Q: The target is histamine N-methyltransferase-like isoform X1 from Ptychodera flava.

Target sequence: MYESYQTLTDRFEKVHMYCSETFPDIVMGNFKRSQQPGETENPEVFRHFGIGSGSGDFDVLILTKLAERLPRIEATITEPSGEMLANFKSAISESESDALQKVKFTWNRATIEDYMKTPQGTKFHCIFLCGVLAYFKDVDQVLQYLYSILADNGTILIVTEAGNNSSIFYELWYPGRFPSIDTE

Starting minibinder: MRIELSKNDIVILPLTKSKDADKDTWELRVLVITEDDDVIEVSRSGIEPTEKTTLREVVLIAFRQILELR

Folding the sequences together gives this model.
Amino acid sequence: MYESYQTLTDRFEKVHMYCSETFPDIVMGNFKRSQQPGETENPEVFRHFGIGSGSGDFDVLILTKLAERLPRIEATITEPSGEMLANFKSAISESESDALQKVKFTWNRATIEDYMKTPQGTKFHCIFLCGVLAYFKDVDQVLQYLYSILADNGTILIVTEAGNNSSIFYELWYPGRFPSIDTE
Amino acid sequence: MRIELSKNDIVILPLTKSKDADKDTWELRVLVITEDDDVIEVSRSGIEPTEKTTLREVVLIAFRQILELR
Repeated sequence: MYESYQTLTDRFEKVHMYCSETFPDIVMGNFKRSQQPGETENPEVFRHFGIGSGSGDFDVLILTKLAERLPRIEATITEPSGEMLANFKSAISESESDALQKVKFTWNRATIEDYMKTPQGTKFHCIFLCGVLAYFKDVDQVLQYLYSILADNGTILIVTEAGNNSSIFYELWYPGRFPSIDTE
Repeated sequence: MRIELSKNDIVILPLTKSKDADKDTWELRVLVITEDDDVIEVSRSGIEPTEKTTLREVVLIAFRQILELR
């Protein structure tokens, strides 16, 4: 079940800070380590893949910060809701960030399962999944596919509630019991 | 130290595929944002995939590090 946009925003305030202040530095550092040393006349393209991105609140935060530092960014967005894609495009056009306006967007009104049917030669340095694991029909198949298109030193960022009912969480979560963790 | 997760805790899971000695390895930094706005980080690196190790298995390893289940 997709949570309402406002509800996600209220509960994800620290995710908002992570996406704008922490995560961009991590992926930029990883991207620069994968670049060939020496002078280049054509810098490599940073490629972002947003899956089920909705209105793109977090994708826009990440991409805005990356675009301030990287000259060539391409973002591929896969979202089945036409209304959410329209909202995403509006957020970009209304943004005051000149850097964000330089990002090349490719829009796919599709589920990830439909997207996977198209031959792909592109690898991505960032693959972002926010609140979408529960909606995948075959989580293993999707994750295996995402691994196959992840660039070297690329990052898959997953953001989810611990009580999410995806097939992954059924293996880790038992009704009426909450897991504990080791922090050492 | 062990902490308990609630259903409403938010998990941030960045999974980075790194090259180490010409092998792919996974690095992960699991962050849990609790209902009380505490941030707890659990880090692990050097998880090598095998032909039998899927990305799903890497994700399960990460969640098991922050969950009590095996």

A: All structures and binding effects discussed here are computed predictions, not measurements.

Q: Is binding to the target lower or higher after the binder mutation p.Pro14Ala?

A: Higher, by prediction, so this candidate becomes the reference. Pro14, in the binder's first strand, rests against target Leu157, which alanine only grazes. However, binder Ile10, Ile12 and Arg29 gain contacts with target Val15, Val159 and Ile26, respectively. Proline fits strands poorly, so removing it may let the sheet settle against the target.

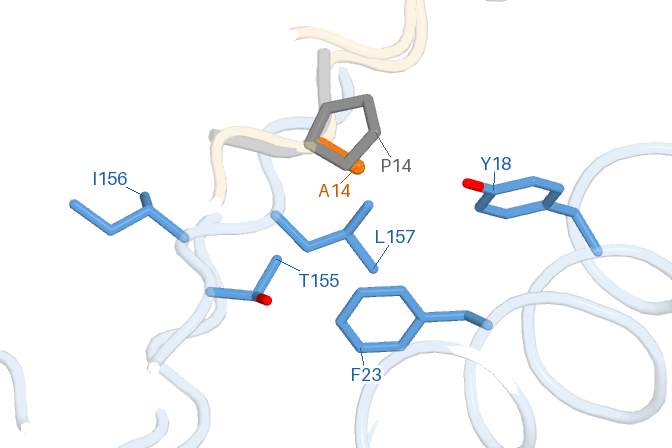
Close-up of p.Pro14Ala, with the old side chain gray, the new one orange and target residues, including Tyr18, Phe23 and Leu157, blue. The close-ups each come from a single predicted structure, whose polar contacts are dashed; some don't hold up in repeat predictions, and the text doesn't count them.

Q: Does combining p.Asn8Met, p.Leu13Tyr and p.Lys17Thr hurt or help?

A: It hurts predicted binding badly. The binder's loop residue 8 loses its hydrogen bond to target Arg11. In the first strand, residue 13 trades packing against target Ile158 for Phe169, and Thr17 lacks lysine's contacts with target Tyr147 and Leu150. Both keep their backbone pairing, but the binder shifts. No single mutation can be blamed.

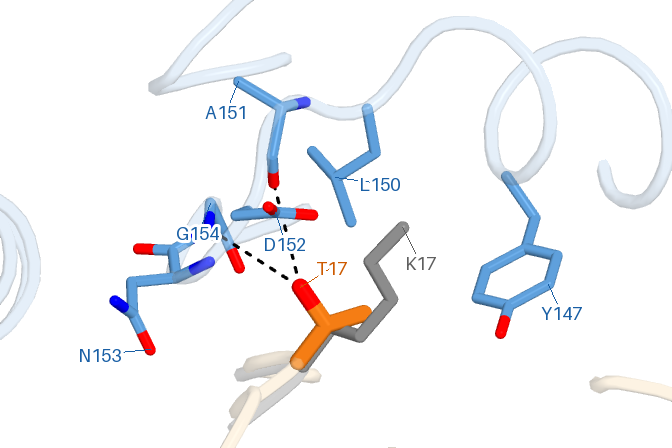
The p.Lys17Thr site with target Tyr147, Leu150, Asp152 and Gly154.

Q: Is binding better after p.Lys7Pro, p.Arg29Asn and p.Leu67Glu, or not?

A: Not better; it is predicted to be about the same. The binder's loop keeps its backbone bond to target Gly163, and Pro7 meets target Trp173. Second-strand Asn29 gives up target Ile26, while helical Glu67 only brushes target Phe178. Gains and losses may cancel.

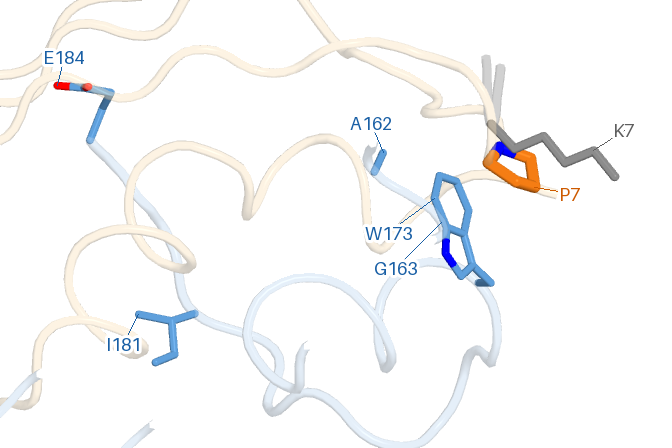
The p.Lys7Pro site with target Ala162, Gly163 and Trp173.

Q: Is binding lower or higher with p.Lys7Pro, p.Thr53Asn and p.Thr54Pro?

A: Much higher in the model, and all three enter the reference. Pro7 adds a backbone bond to target Ala162. Both threonines were largely idle at the interface, whereas Asn53 hydrogen-bonds to the target's Asp140 backbone and touches its Gln144, and Pro54 lies against target Tyr147. Proline often suits the start of a helix and may steady this one, though the credit cannot be divided.

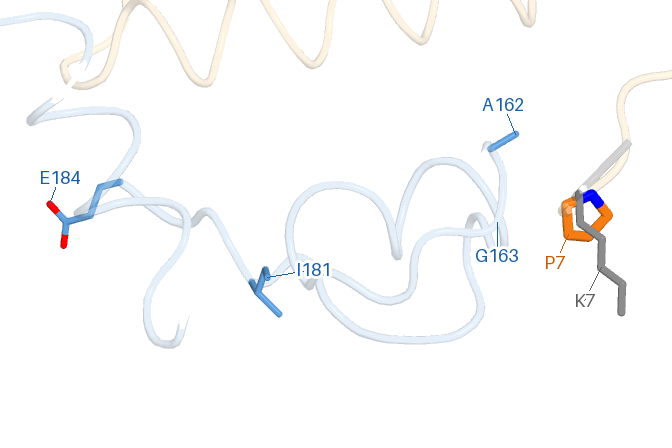
The p.Lys7Pro site with target Ala162, Gly163 and Ile181.

Q: Do p.Ala14Lys, p.Leu31Met and p.Arg64Lys hurt or help?

A: Neither, according to the prediction. Second-strand Met31 and helical Lys64 are conservative replacements that keep contact with target Tyr18 and Leu172, respectively. Lys14 loses alanine's contact with target Phe23, with no evident net cost to the candidate.

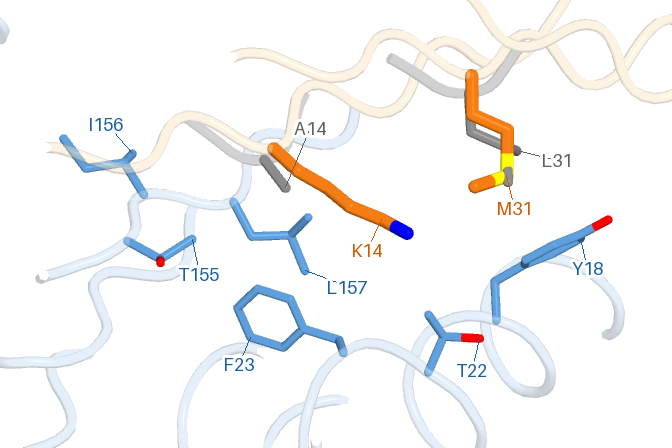
The p.Ala14Lys and p.Leu31Met sites with target Tyr18, Phe23 and Leu157.

Q: Is binding better after p.Asp24Glu, p.Asp37Asn and p.Phe63Leu?

A: Better, yes, as computed, and this becomes the reference. Second-strand Glu24 keeps the hydrogen bond to target Tyr147 and adds packing there. Third-strand Asn37 bonds to the backbone of target Arg11. The old aspartates sat near target Asp152 and Asp10, so reduced charge repulsion may contribute. In the helix, Leu63 covers target Phe169 and Leu172 as phenylalanine did.

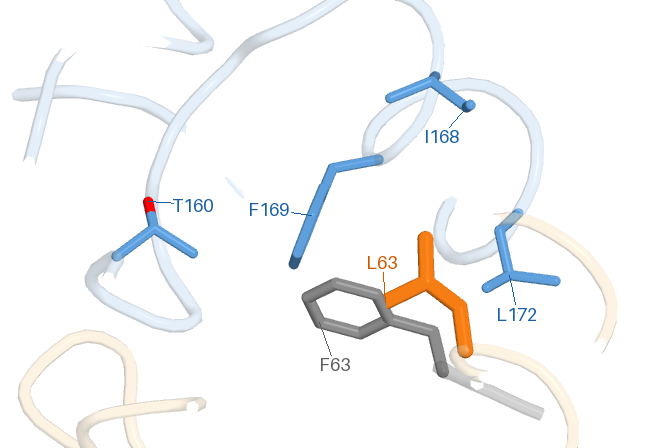
The p.Phe63Leu site with target Ile168, Phe169 and Leu172.

Q: Is binding lower or higher after p.Val11Ser?

A: Lower, the prediction says. This first-strand position still pairs with the backbone of target Thr160, but serine loses valine's packing against target Ala162. Valine's nonpolar branches and its preference for strands probably both matter.

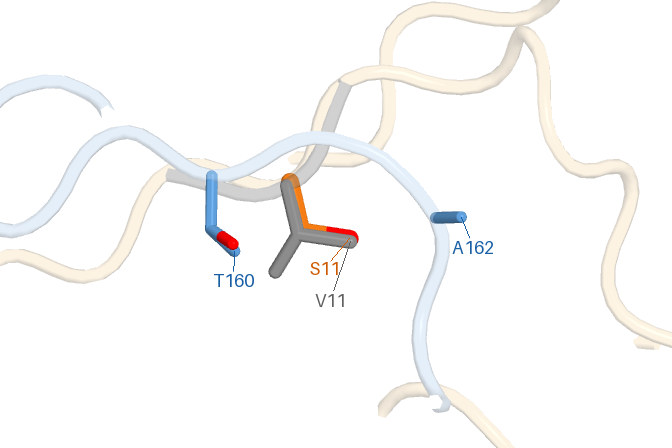
The p.Val11Ser site with target Thr160 and Ala162.

Q: Does p.Leu55Tyr hurt or help?

A: It hurts greatly in the model. Leu55, early in the binder's helix, nestles among target Leu143, Leu146, Tyr147 and Ile156. Tyrosine reaches target Ile168 but loses Leu146 and Ile156, and the binder's first strand sheds contacts too. The pocket seems to prefer leucine's shape to a long ring with a polar tip.

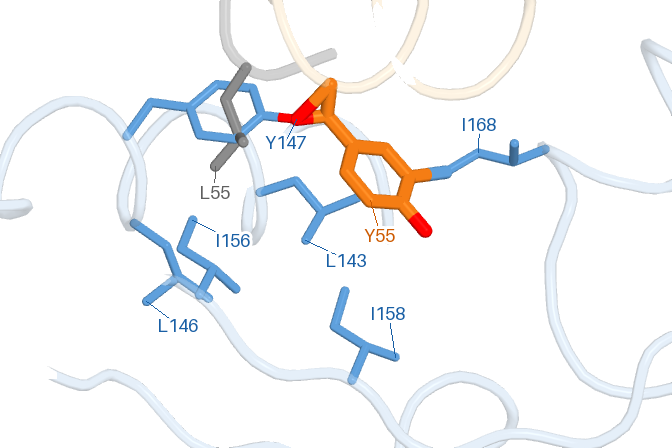
The p.Leu55Tyr site with target Leu143, Leu146, Tyr147 and Ile156.

Q: Is binding better with p.Arg56Trp, p.Leu63Arg and p.Leu67Ser, or not?

A: No, it is predicted to be worse. Along the binder's helix, Trp56 forfeits the salt bridge to target Asp140, Arg63 brings charge beside the target's hydrophobic Phe169 and Leu172, and Ser67 scarcely reaches that leucine. Any of these could contribute.

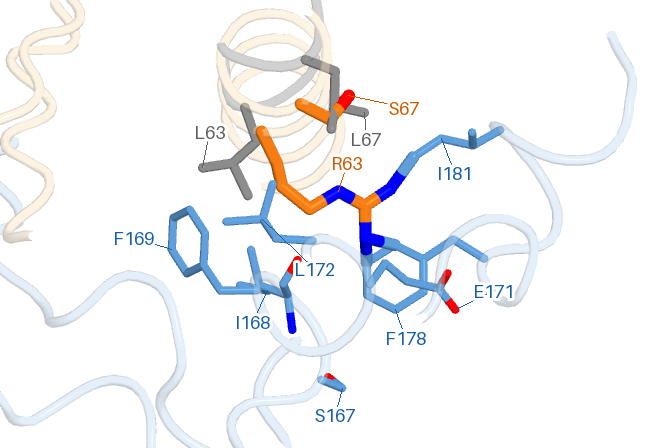
The p.Leu63Arg and p.Leu67Ser sites with target Phe169, Glu171 and Leu172.

Q: Is binding lower or higher after p.Asp9Arg, p.Thr16Asn and p.Leu55Tyr?

A: Far lower, as modelled. Loop residue Arg9 retains the backbone bond to target Ala162, while first-strand Asn16 holds target Thr155 but loses Asn30. Tyr55 again loses target Leu146, and the binder moves. Since that tyrosine is damaging alone, it is the likeliest cause.

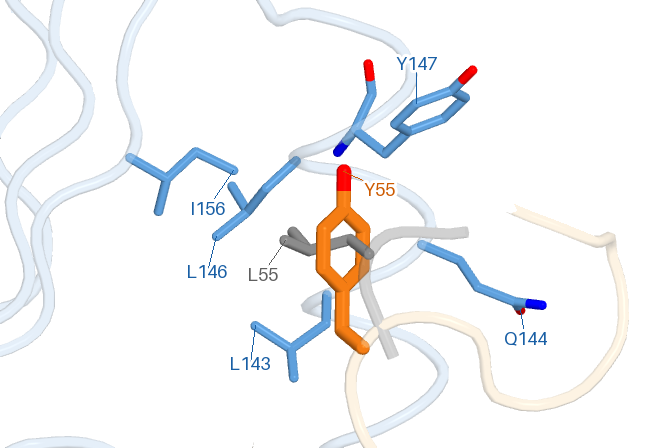
The p.Leu55Tyr site with target Leu143, Gln144, Leu146 and Tyr147.

Q: Do p.Asn37His, p.Pro54Phe and p.Leu55Ile hurt or help?

A: They sharply weaken predicted binding. His37 drops the bond to target Arg11's backbone, Phe54 leaves target Tyr147 without finding another partner, and Ile55 misses target Leu146 and Ile156. Hydrophobicity alone appears insufficient at the start of the helix, though the effects are not separated.

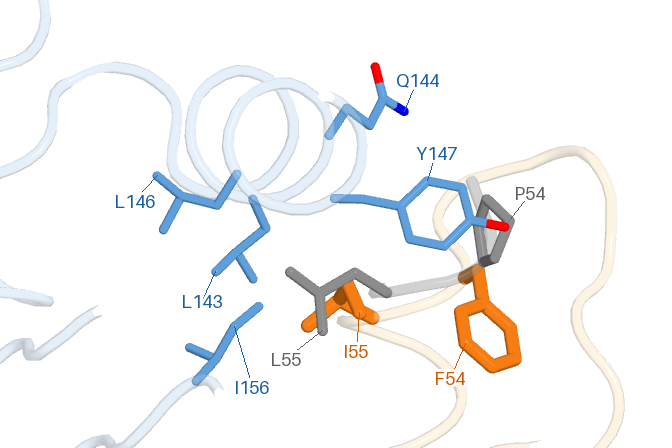
The p.Leu55Ile and p.Pro54Phe sites with target Leu143, Leu146, Tyr147 and Ile156.

Q: Is binding better after p.Glu35Gln?

A: Not better; essentially unchanged in the prediction. This binder loop residue only skims target Arg11 in either form, so its charge probably matters little.

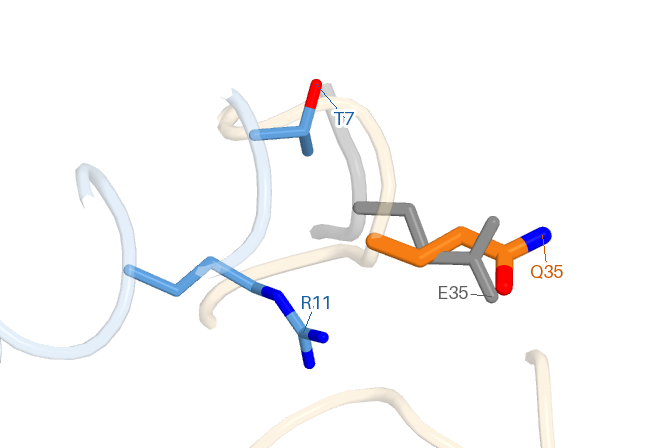
The p.Glu35Gln site with target Thr7 and Arg11.

Q: Is binding lower or higher after p.Glu24Ile?

A: Lower, as computed. The binder's Glu24 both hydrogen-bonds to target Tyr147 and leans on it, and isoleucine does neither. A new salt bridge from binder Lys19 to target Asp152 apparently cannot compensate, suggesting that position 24 needs a hydrogen-bond acceptor.

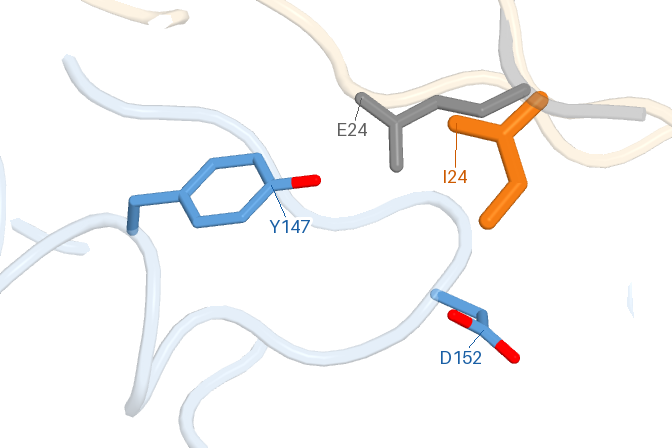
The p.Glu24Ile site with target Tyr147 and Asp152.

Q: Do p.Leu15Phe, p.Lys17Arg and p.Ile33Leu hurt or help?

A: Neither; expected binding is about level, and the reference stays. Phe15 preserves backbone pairing with target Ile156. Arg17, long and positive like lysine, keeps the packing against target Leu150 and the salt bridge to target Asp152. Second-strand Leu33 still touches target Arg11 and Lys14, though no longer Val15.

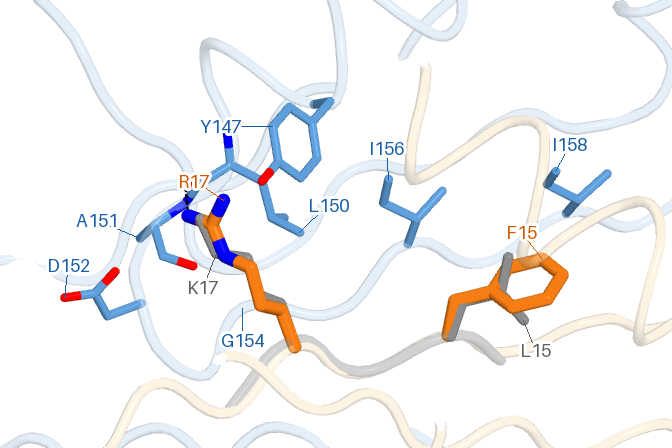
The p.Lys17Arg and p.Leu15Phe sites with target Leu150, Asp152 and Ile156.

Q: Is binding better after p.Pro54Glu, or not?

A: No, it is much worse in the model. Glutamate loses proline's contact with target Tyr147 and forms no lasting replacement. The binder shifts, and even its Leu5 parts from target Trp173. Proline's compact, rigid ring plausibly helps position the helix.

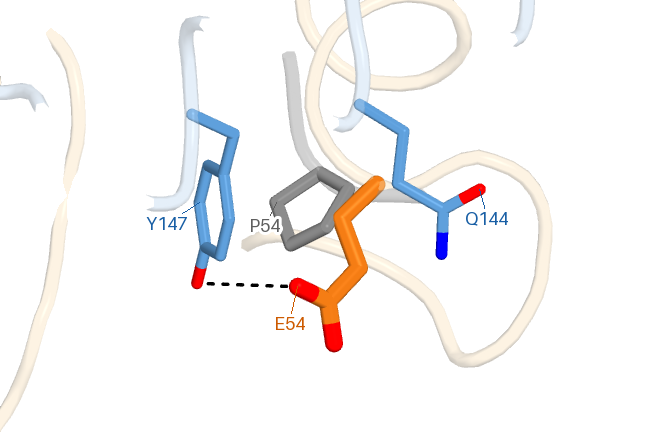
The p.Pro54Glu site with target Gln144 and Tyr147.

Q: Is binding lower or higher with p.Val11Ser, p.Leu15Phe and p.Arg56Asn?

A: Much lower, by prediction. Ser11 again loses target Ala162, while Phe15 gains contact with target Ile158. Asn56 replaces the salt bridge to target Asp140 with a neutral hydrogen bond. Serine is already harmful alone, and losing the charge pair may deepen the damage.

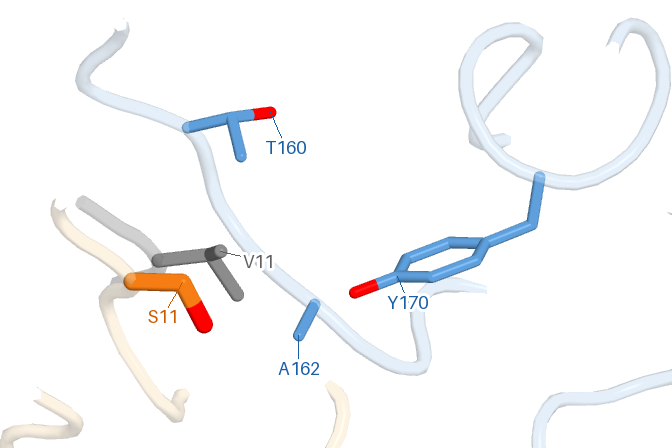
The p.Val11Ser site with target Thr160, Ala162 and Tyr170.

Q: Do p.Ser18Thr, p.Glu24Leu and p.Leu55Phe hurt or help?

A: They hurt computed binding severely. First-strand residue 18 remains peripheral, but Leu24 cannot hydrogen-bond to target Tyr147, and Phe55 loses packing against target Leu146 and Tyr147. Both losses echo the single mutations at those positions, although this candidate isolates neither.

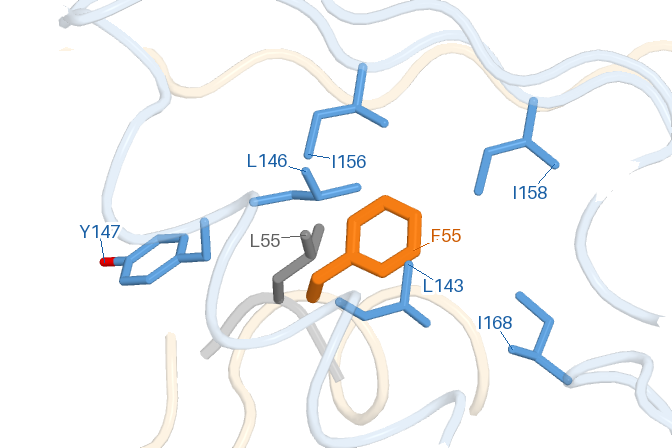
The p.Leu55Phe site with target Leu143, Leu146, Tyr147 and Ile156.

Q: Which design comes out best overall?

A: The reference carrying p.Lys7Pro, p.Pro14Ala, p.Asp24Glu, p.Asp37Asn, p.Thr53Asn, p.Thr54Pro and p.Phe63Leu. It is predicted to bind far better than the starting design, with a confidently modelled interface.

Its sequence: MRIELSPNDIVILALTKSKDADKETWELRVLVITEDNDVIEVSRSGIEPTEKNPLREVVLIALRQILELR

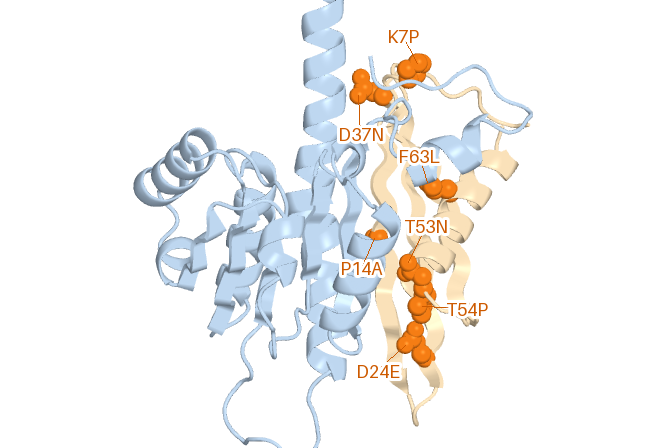
The whole final complex, with the target pale blue, the binder pale orange and side chains that differ from the start as orange spheres.

Q: What does this target want from a binder?

A: The predictions favor a first strand that pairs backbone to backbone with the target from Asn153 to Thr160. Along that binder strand, they favor valine at 11 against target Ala162, alanine over proline at 14, and a long positive residue at 17 for target Leu150 and Asp152. Elsewhere in the sheet, they favor an acceptor such as Glu24 for target Tyr147, and possibly neutral Asn37 near target Asp10.

In the binder's helix, the clearest preferences are Pro54 against target Tyr147 and Leu55 in the adjoining hydrophobic pocket. Combined mutations also suggest Asn53 just before the helix and Arg56 within it, both engaging target Asp140, and a nonpolar residue at 63 for target Phe169 and Leu172.

The predictions disfavor serine at binder position 11, nonpolar residues at 24, replacing Pro54, and aromatic rings at 55, where even isoleucine is suspect.